The binder covered a surface of a YdhG-like domain-containing protein from Rhodobacterales, formed mainly by a strand, the end of a helix and the loops following each. The binder was a nanobody of 114 residues, numbered here sequentially rather than by an antibody scheme. All structures and binding outcomes were computed, not measured.

Target sequence: MSDAKTVETDADPRAFVEGVSPSVRAADGLVLLDKFQEWTGWPPRMWGDSIVGFGKYEYNYASGRSGVWPRTGFSPRKANLSIYLMPGVKKYANQLAALGPHKHSVSCLYVTRLARIDLDVLGSIVRASLADMDTIYGPQR

Starting binder sequence: DVQLQESGGGLVQAGGSLRLSCAASGSTVSFKVRGWWRQAPGKEREFVARIDDGGGTNLADSVKGRFTISIDSAENTLALQMNRLKPEDTAVYYCFAYADDLYWGQGTQVTVSS

Structure prediction before any mutation:
Amino acid sequence: MSDAKTVETDADPRAFVEGVSPSVRAADGLVLLDKFQEWTGWPPRMWGDSIVGFGKYEYNYASGRSGVWPRTGFSPRKANLSIYLMPGVKKYANQLAALGPHKHSVSCLYVTRLARIDLDVLGSIVRASLADMDTIYGPQR
Amino acid sequence: DVQLQESGGGLVQAGGSLRLSCAASGSTVSFKVRGWWRQAPGKEREFVARIDDGGGTNLADSVKGRFTISIDSAENTLALQMNRLKPEDTAVYYCFAYADDLYWGQGTQVTVSS
């Protein structure tokens, strides 16, 4: 898709989260919506169709990729909640050991239910990732 | 092992200019982001500027219009051009570089006299 990127929109994040399936995903998503506002101190924003993002940073890489992306966020998916940790998930391995059941990619953490994890540990990971983003990209304005 | 070394610090009168450089040694790692932080005595560290490996930049509001961050591609060194310096720019300036890990220099003193 050469002419479209995931971009920040004016869509209502709460309405989006309330509308996801299954209902347990929506319930967990609403908890994360409130918790991410508490942890980040920033209002939620929709990015593309399905990402609830908090803060943003600009990038321009030698690969030719450039744009704007949220500093952190989550996406309630059919099977799990995706959590965006942009410095890279493995940097938080010590805290992840105490989180509870999860999987991850390079920059996404996946959990199936918030009831199965320690939400305070998740908050500590999100806050640590934002401190790293401040160091690398500078403070959120 | 990557080592970062700042140079170009010193004493300069207010309104003057100074150019800091930061060289990397000990590795051929390609950095995604490089930049500068500073710390004045008794104050918290302050972000100054960063540059992506594709040339994108971001500068703190306190230095916009006065400071320019760049990479010298011939020498592959990071530079900070500081113009119209003020006494409040007095600080130790630290370069950093990020790839998979975050590396810091030892710092260089900049002192701006009135």

In the starting model, the binder's CDR2 loop lay along target residues Glu58 to Ala62. Binder residues Val33, Trp37, Phe47, Phe96, Tyr98, Leu102 and Trp104 gathered around the target's helix end and following loop, from Thr135 to Pro139.

## Round 1: D53F

For the D53F variant, predicted binding was far worse. In CDR2, Asp53 had rested against target Ala62 and hydrogen-bonded to its backbone. A phenylalanine side chain cannot make that bond, but the variant could not be placed reliably, so the cause remained uncertain.

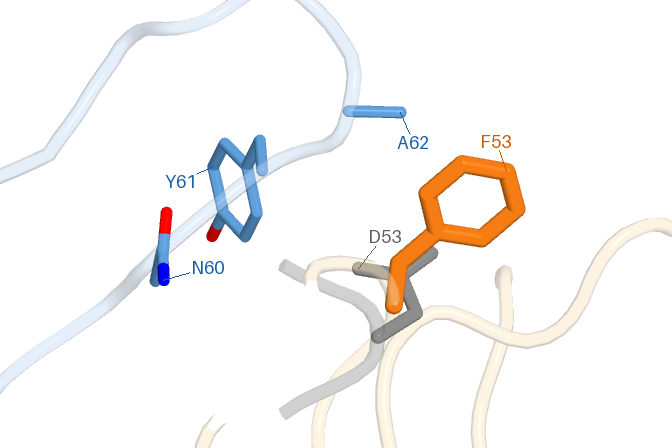
D53F is shown with the old side chain in gray, the new one in orange, and target Asn60, Tyr61 and Ala62 in blue. These views use one predicted model apiece and draw its polar contacts as dashes; the discussion ignores those that don't recur across predictions.

## Round 2: D53F and G56S

Introducing D53F with G56S lowered predicted binding relative to the start. Gly56, also in CDR2, had only grazed target Asn60. Adding a hydroxyl there did not make up for replacing Asp53, and no dependable complex emerged to explain the result.

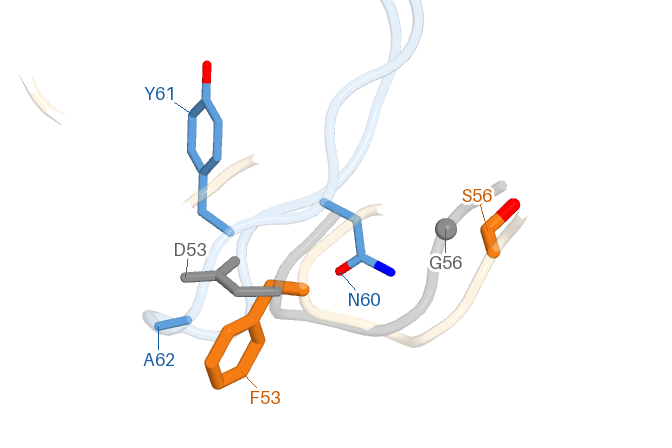
D53F and G56S are shown beside target Asn60, Tyr61 and Ala62.

## Round 3: D52I

In the presence of D52I, modelled binding appeared greatly diminished. Asp52 of CDR2 had lain against target Asn60 and bonded to its backbone. Isoleucine removed that polar link, which may have mattered in this version of the loop, although the variant's placement was unresolved.

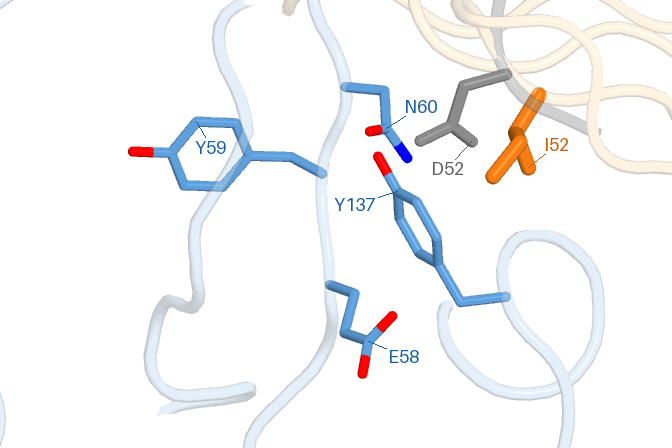
D52I is shown with target Glu58, Tyr59, Asn60 and Tyr137.

## Round 4: D53F and N58L

With D53F and N58L in place, the binder was predicted to bind far better, and it became the best design so far. Phe53 exchanged aspartate's hydrogen bond for packing against target Tyr61 as well as Ala62, suitable neighbours for an aromatic ring. Further along CDR2, Asn58 had brushed target Tyr137, and Leu58 brushed both Tyr137 and Gly138.

Since D53F alone had fared badly, N58L evidently made the difference, though its light contacts did not show how. N58L was not tested alone.

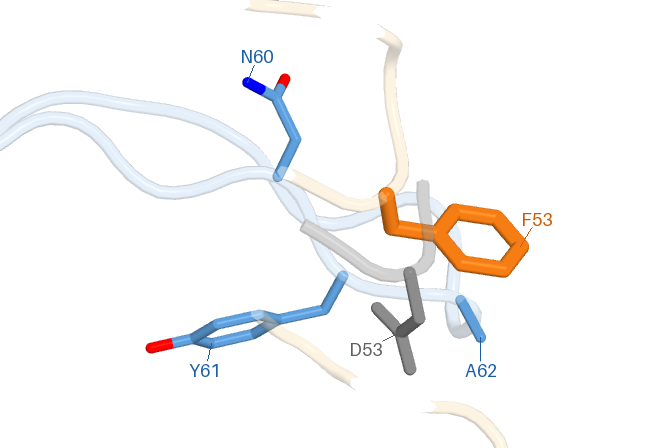
D53F is shown against target Asn60, Tyr61 and Ala62.

## Round 5: D52S

For the D52S variant of this new design, computed binding was much weaker. Binder Asp52 had still touched and hydrogen-bonded to target Asn60. Serine, shorter and uncharged, perhaps replaced neither interaction, but its position was too uncertain to tell.

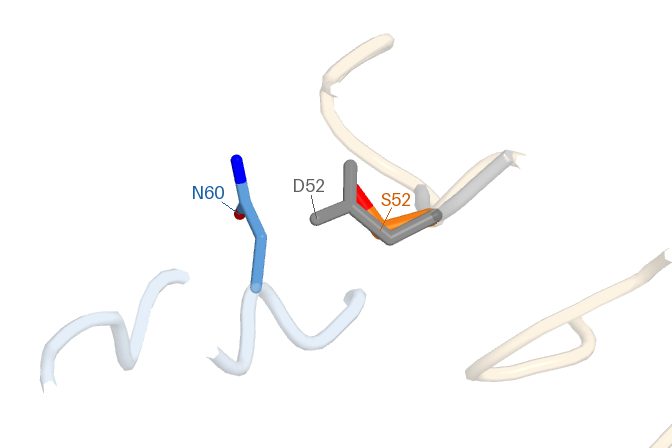
D52S is shown next to target Asn60.

## Round 6: R50S and L58F

Introducing R50S and L58F sharply lowered predicted binding. Arg50 of CDR2 had lain against target Tyr137 and bonded to its backbone, whereas Ser50 bonded to the backbone of target Ile136. Binder Phe58 now met target Glu58, while binder Phe47 and Tyr98 gained packing against target Tyr137 and Pro87, respectively. These gains may not have offset losing arginine's long reach, but the two substitutions could not be judged separately.

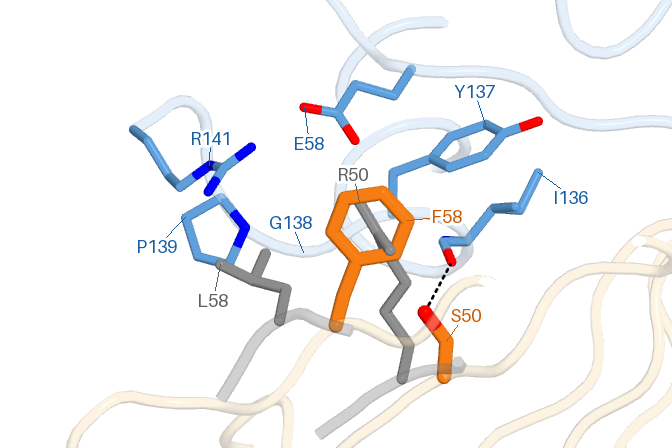
R50S and L58F are shown with target Glu58, Ile136 to Pro139, and Arg141.

## Round 7: S30G and L102F

In the presence of S30G and L102F, modelled binding appeared much reduced. Ser30 of CDR1 had scarcely reached target Ala62, and Leu102 of CDR3 had sat against target Thr135. Glycine might have loosened its loop, or phenylalanine crowded the helix, but no trustworthy structure distinguished these possibilities.

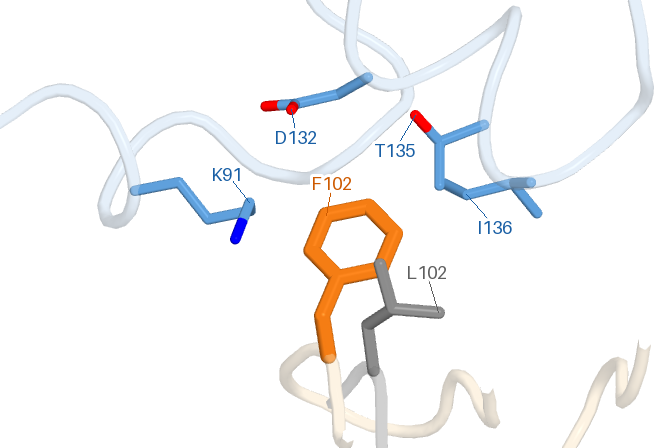
L102F is shown near target Lys91, Asp132, Thr135 and Ile136.

## Round 8: G56S

With G56S in place, the binder was expected to bind better, and the substitution was kept. Gly56 had made no lasting contact, whereas Ser56 lightly touched target Glu58 and Asn60. A small hydroxyl plausibly suited these polar neighbours, consistent with the milder loss in round 2 than in round 1.

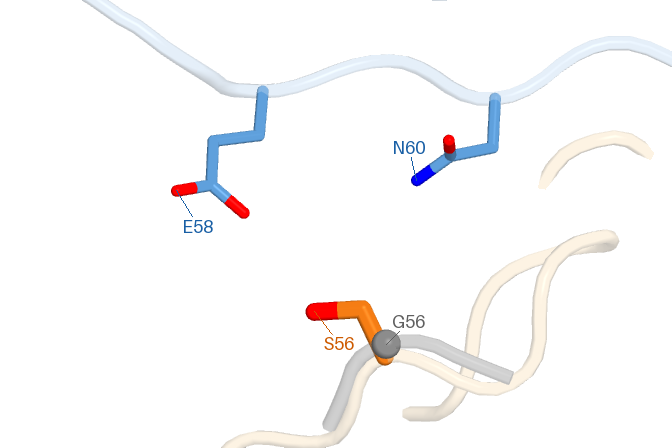
G56S is shown beside target Glu58 and Asn60.

## Round 9: K32I and R50Y

For the variant carrying K32I and R50Y, predicted binding was far poorer. Lys32 of CDR1 had leaned on target Tyr61, and binder Arg50 had bonded to the backbone of target Tyr137. Two long, flexible, positive side chains gave way to stiffer neutral ones. The complex was poorly defined, and either change could have been responsible.

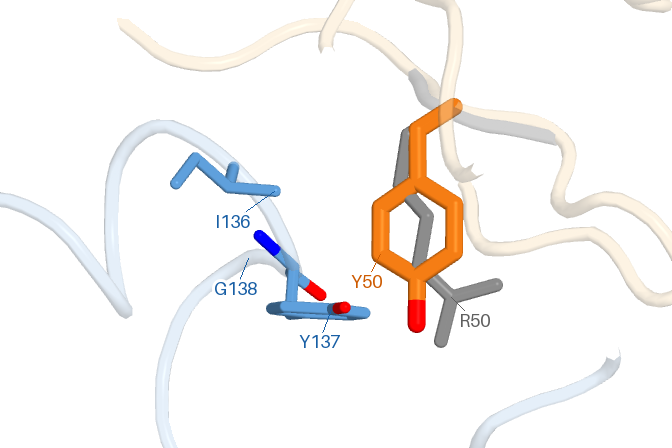
R50Y is shown near target Ile136, Tyr137 and Gly138, with the variant overlaid on the earlier design's pose.

## Round 10: D52I

Introducing D52I now raised predicted binding, and it joined the best design so far. Asp52's hydrogen bond to target Asn60 disappeared, but Ile52 nestled against target Glu58, Tyr59 and Tyr137, whose tyrosines suited a branched hydrocarbon. Binder Phe53 also picked up packing and a backbone hydrogen bond with target Asn60.

The same substitution had fared badly in round 3. Phe53, Ser56 and Leu58, acquired since, presumably let the loop hold its place without the aspartate.

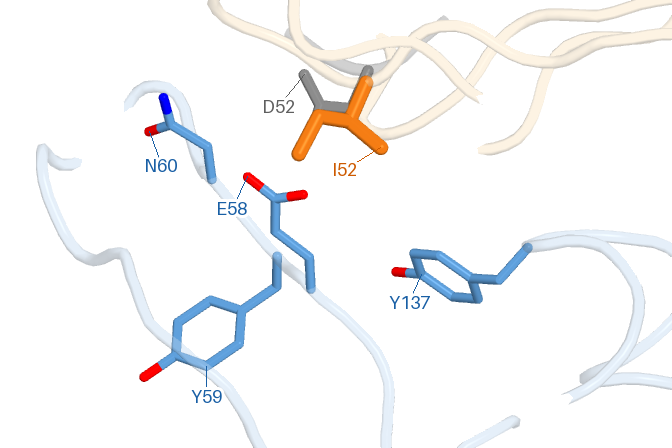
D52I is shown among target Glu58, Tyr59, Asn60 and Tyr137.

## Round 11: S30D

In the presence of S30D, computed binding appeared essentially unaffected, and the substitution was not kept. Asp30 touched target Ala62 more fully than serine had, but a carboxylate probably had little to gain from alanine's methyl group.

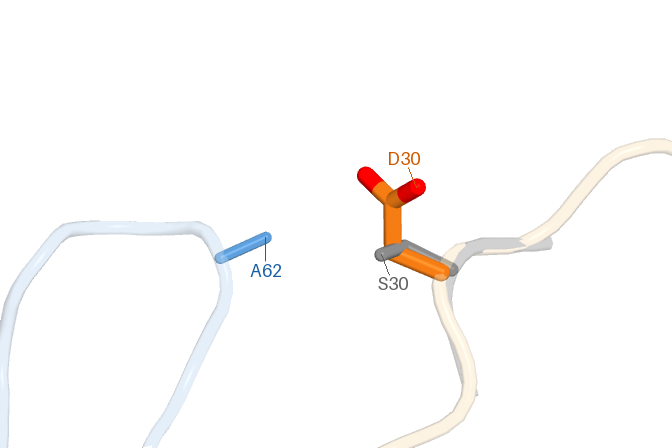
S30D is shown beside target Ala62.

## Round 12: F53D

With F53D restoring the original residue, the binder was predicted to bind worse. Asp53 kept the backbone hydrogen bond to target Asn60, and binder Gly54 added another. However, the ring's packing against target Asn60, Tyr61 and Ala62 vanished, and binder Ile52 lost target Tyr59 and Tyr137. Phe53 therefore seemed to support its neighbour's contacts as well as its own, and it stayed.

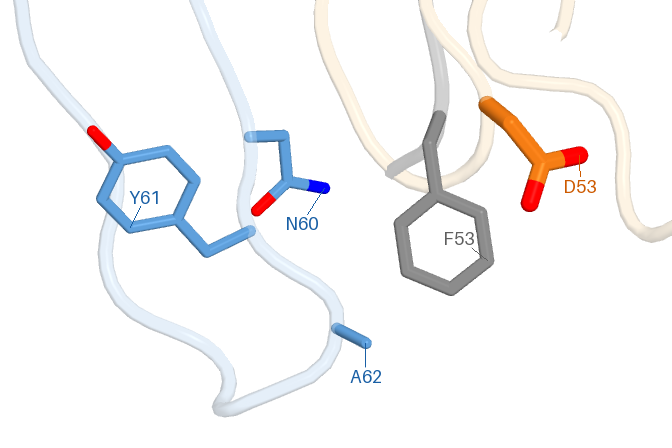
F53D is shown with target Asn60, Tyr61 and Ala62.

## Round 13: V33H

For the V33H variant, modelled binding was much worse. Val33 of CDR1 had fitted against target Ile136 and Tyr137. Histidine was probably too large or polar for that hydrophobic spot, though no reliable arrangement confirmed this.

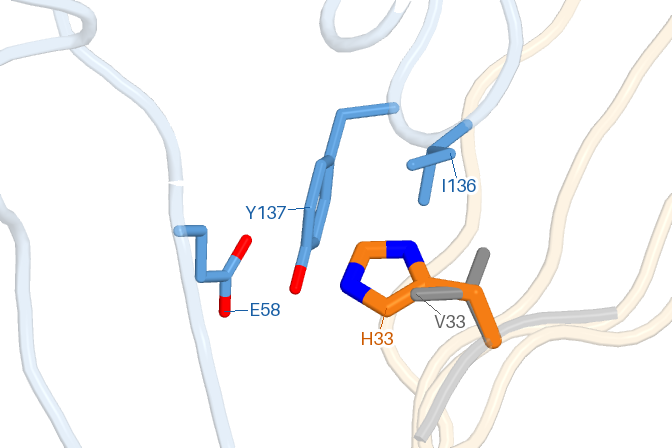
V33H is shown near target Glu58, Ile136 and Tyr137, with the variant superimposed on the earlier design's pose.

## Round 14: L58D

Introducing L58D greatly lowered predicted binding. Binder Leu58 had by now settled against target Arg141. Aspartate might have paired with that positive charge, yet it made no persistent contact. Binder Arg50 gained bonds to the backbone of target Thr135 and Ile136, but framework Trp37 lost its bond to target Thr135, and framework Phe47 left target Gly138 and Pro139. Leucine thus appeared to help seat the neighbouring framework.

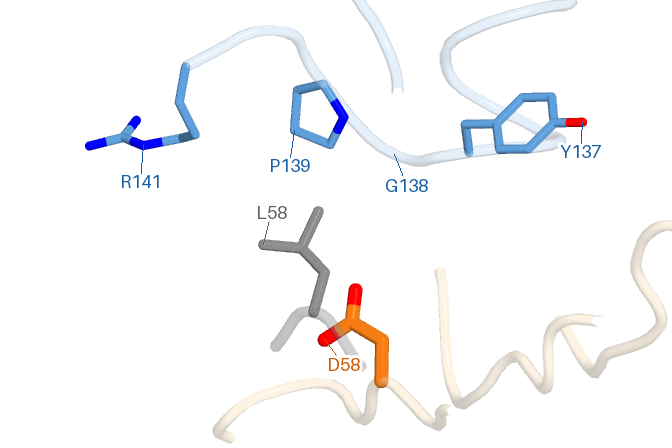
L58D is shown with target Tyr137, Gly138, Pro139 and Arg141.

## Round 15: S56H and L58Y

In the presence of S56H and L58Y, computed binding appeared severely diminished. Binder Ser56 had been hydrogen-bonding to target Glu58, with binder Leu58 against target Arg141. One or both rings may have been too bulky, but the variant's contacts could not be established.

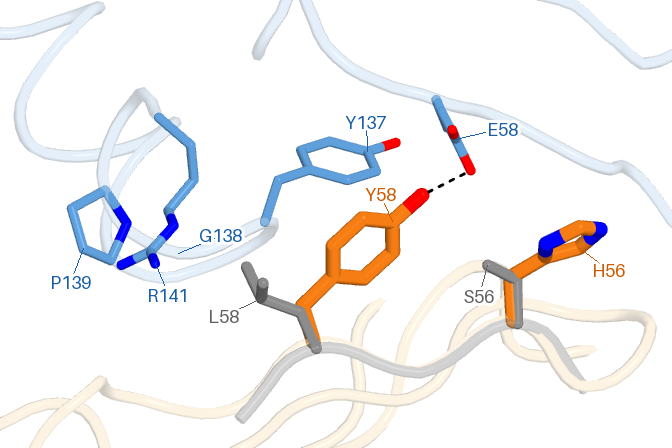
S56H and L58Y are shown with target Glu58, Tyr137 to Pro139, and Arg141.

## Round 16: S30P

With S30P in place, the binder was expected to bind about as well as before, so Ser30 stayed. Proline, like aspartate, made fuller contact with target Ala62, suggesting that extra packing from this position mattered little.

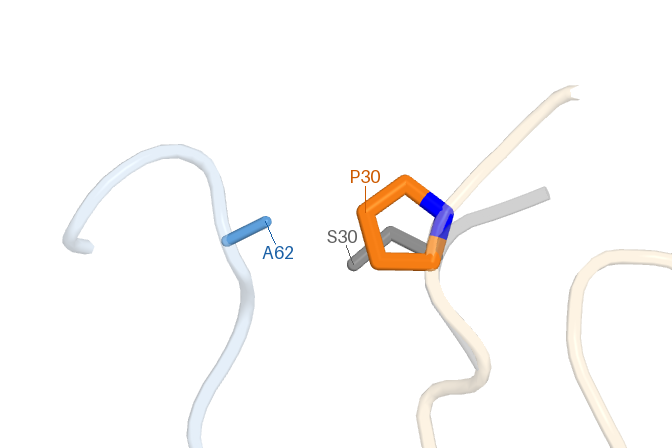
S30P is shown next to target Ala62.

## The resulting design

The overall best design came from round 10. It carried D52I, D53F, G56S and N58L, all in CDR2, and was predicted to bind far better than the start, with a confidently modelled interface.

Final binder sequence: DVQLQESGGGLVQAGGSLRLSCAASGSTVSFKVRGWWRQAPGKEREFVARIIFGGSTLLADSVKGRFTISIDSAENTLALQMNRLKPEDTAVYYCFAYADDLYWGQGTQVTVSS

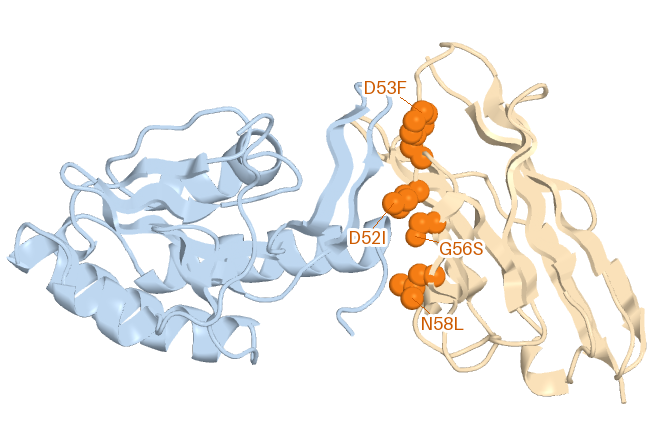
The final complex is shown with the target in pale blue, the binder in pale orange, and side chains that differ from the start as orange spheres.

Along the target's strand, the predictions favored a binder with hydrophobic Ile52 against target Tyr59 and Tyr137, aromatic Phe53 over target Asn60 to Ala62, and small, polar Ser56 bonding to target Glu58. Context mattered: Ile52 and Phe53 each hurt the starting design alone, and were favored only in designs carrying aliphatic Leu58. Around the target's helix end, the models retained binder Val33 as a compact hydrophobe, Arg50 as a long hydrogen-bond donor, and the aromatics Trp37, Phe47, Phe96, Tyr98 and Trp104, which were never varied.

The predictions argued against serine at binder position 52, histidine at 33, aspartate at 58 and a return to aspartate at 53. Replacing Lys32, Arg50 or Leu102, or placing rings at 56 or 58, was disfavored only as part of paired substitutions, so those warnings were less certain. Position 30 tolerated aspartate or proline, with no predicted benefit.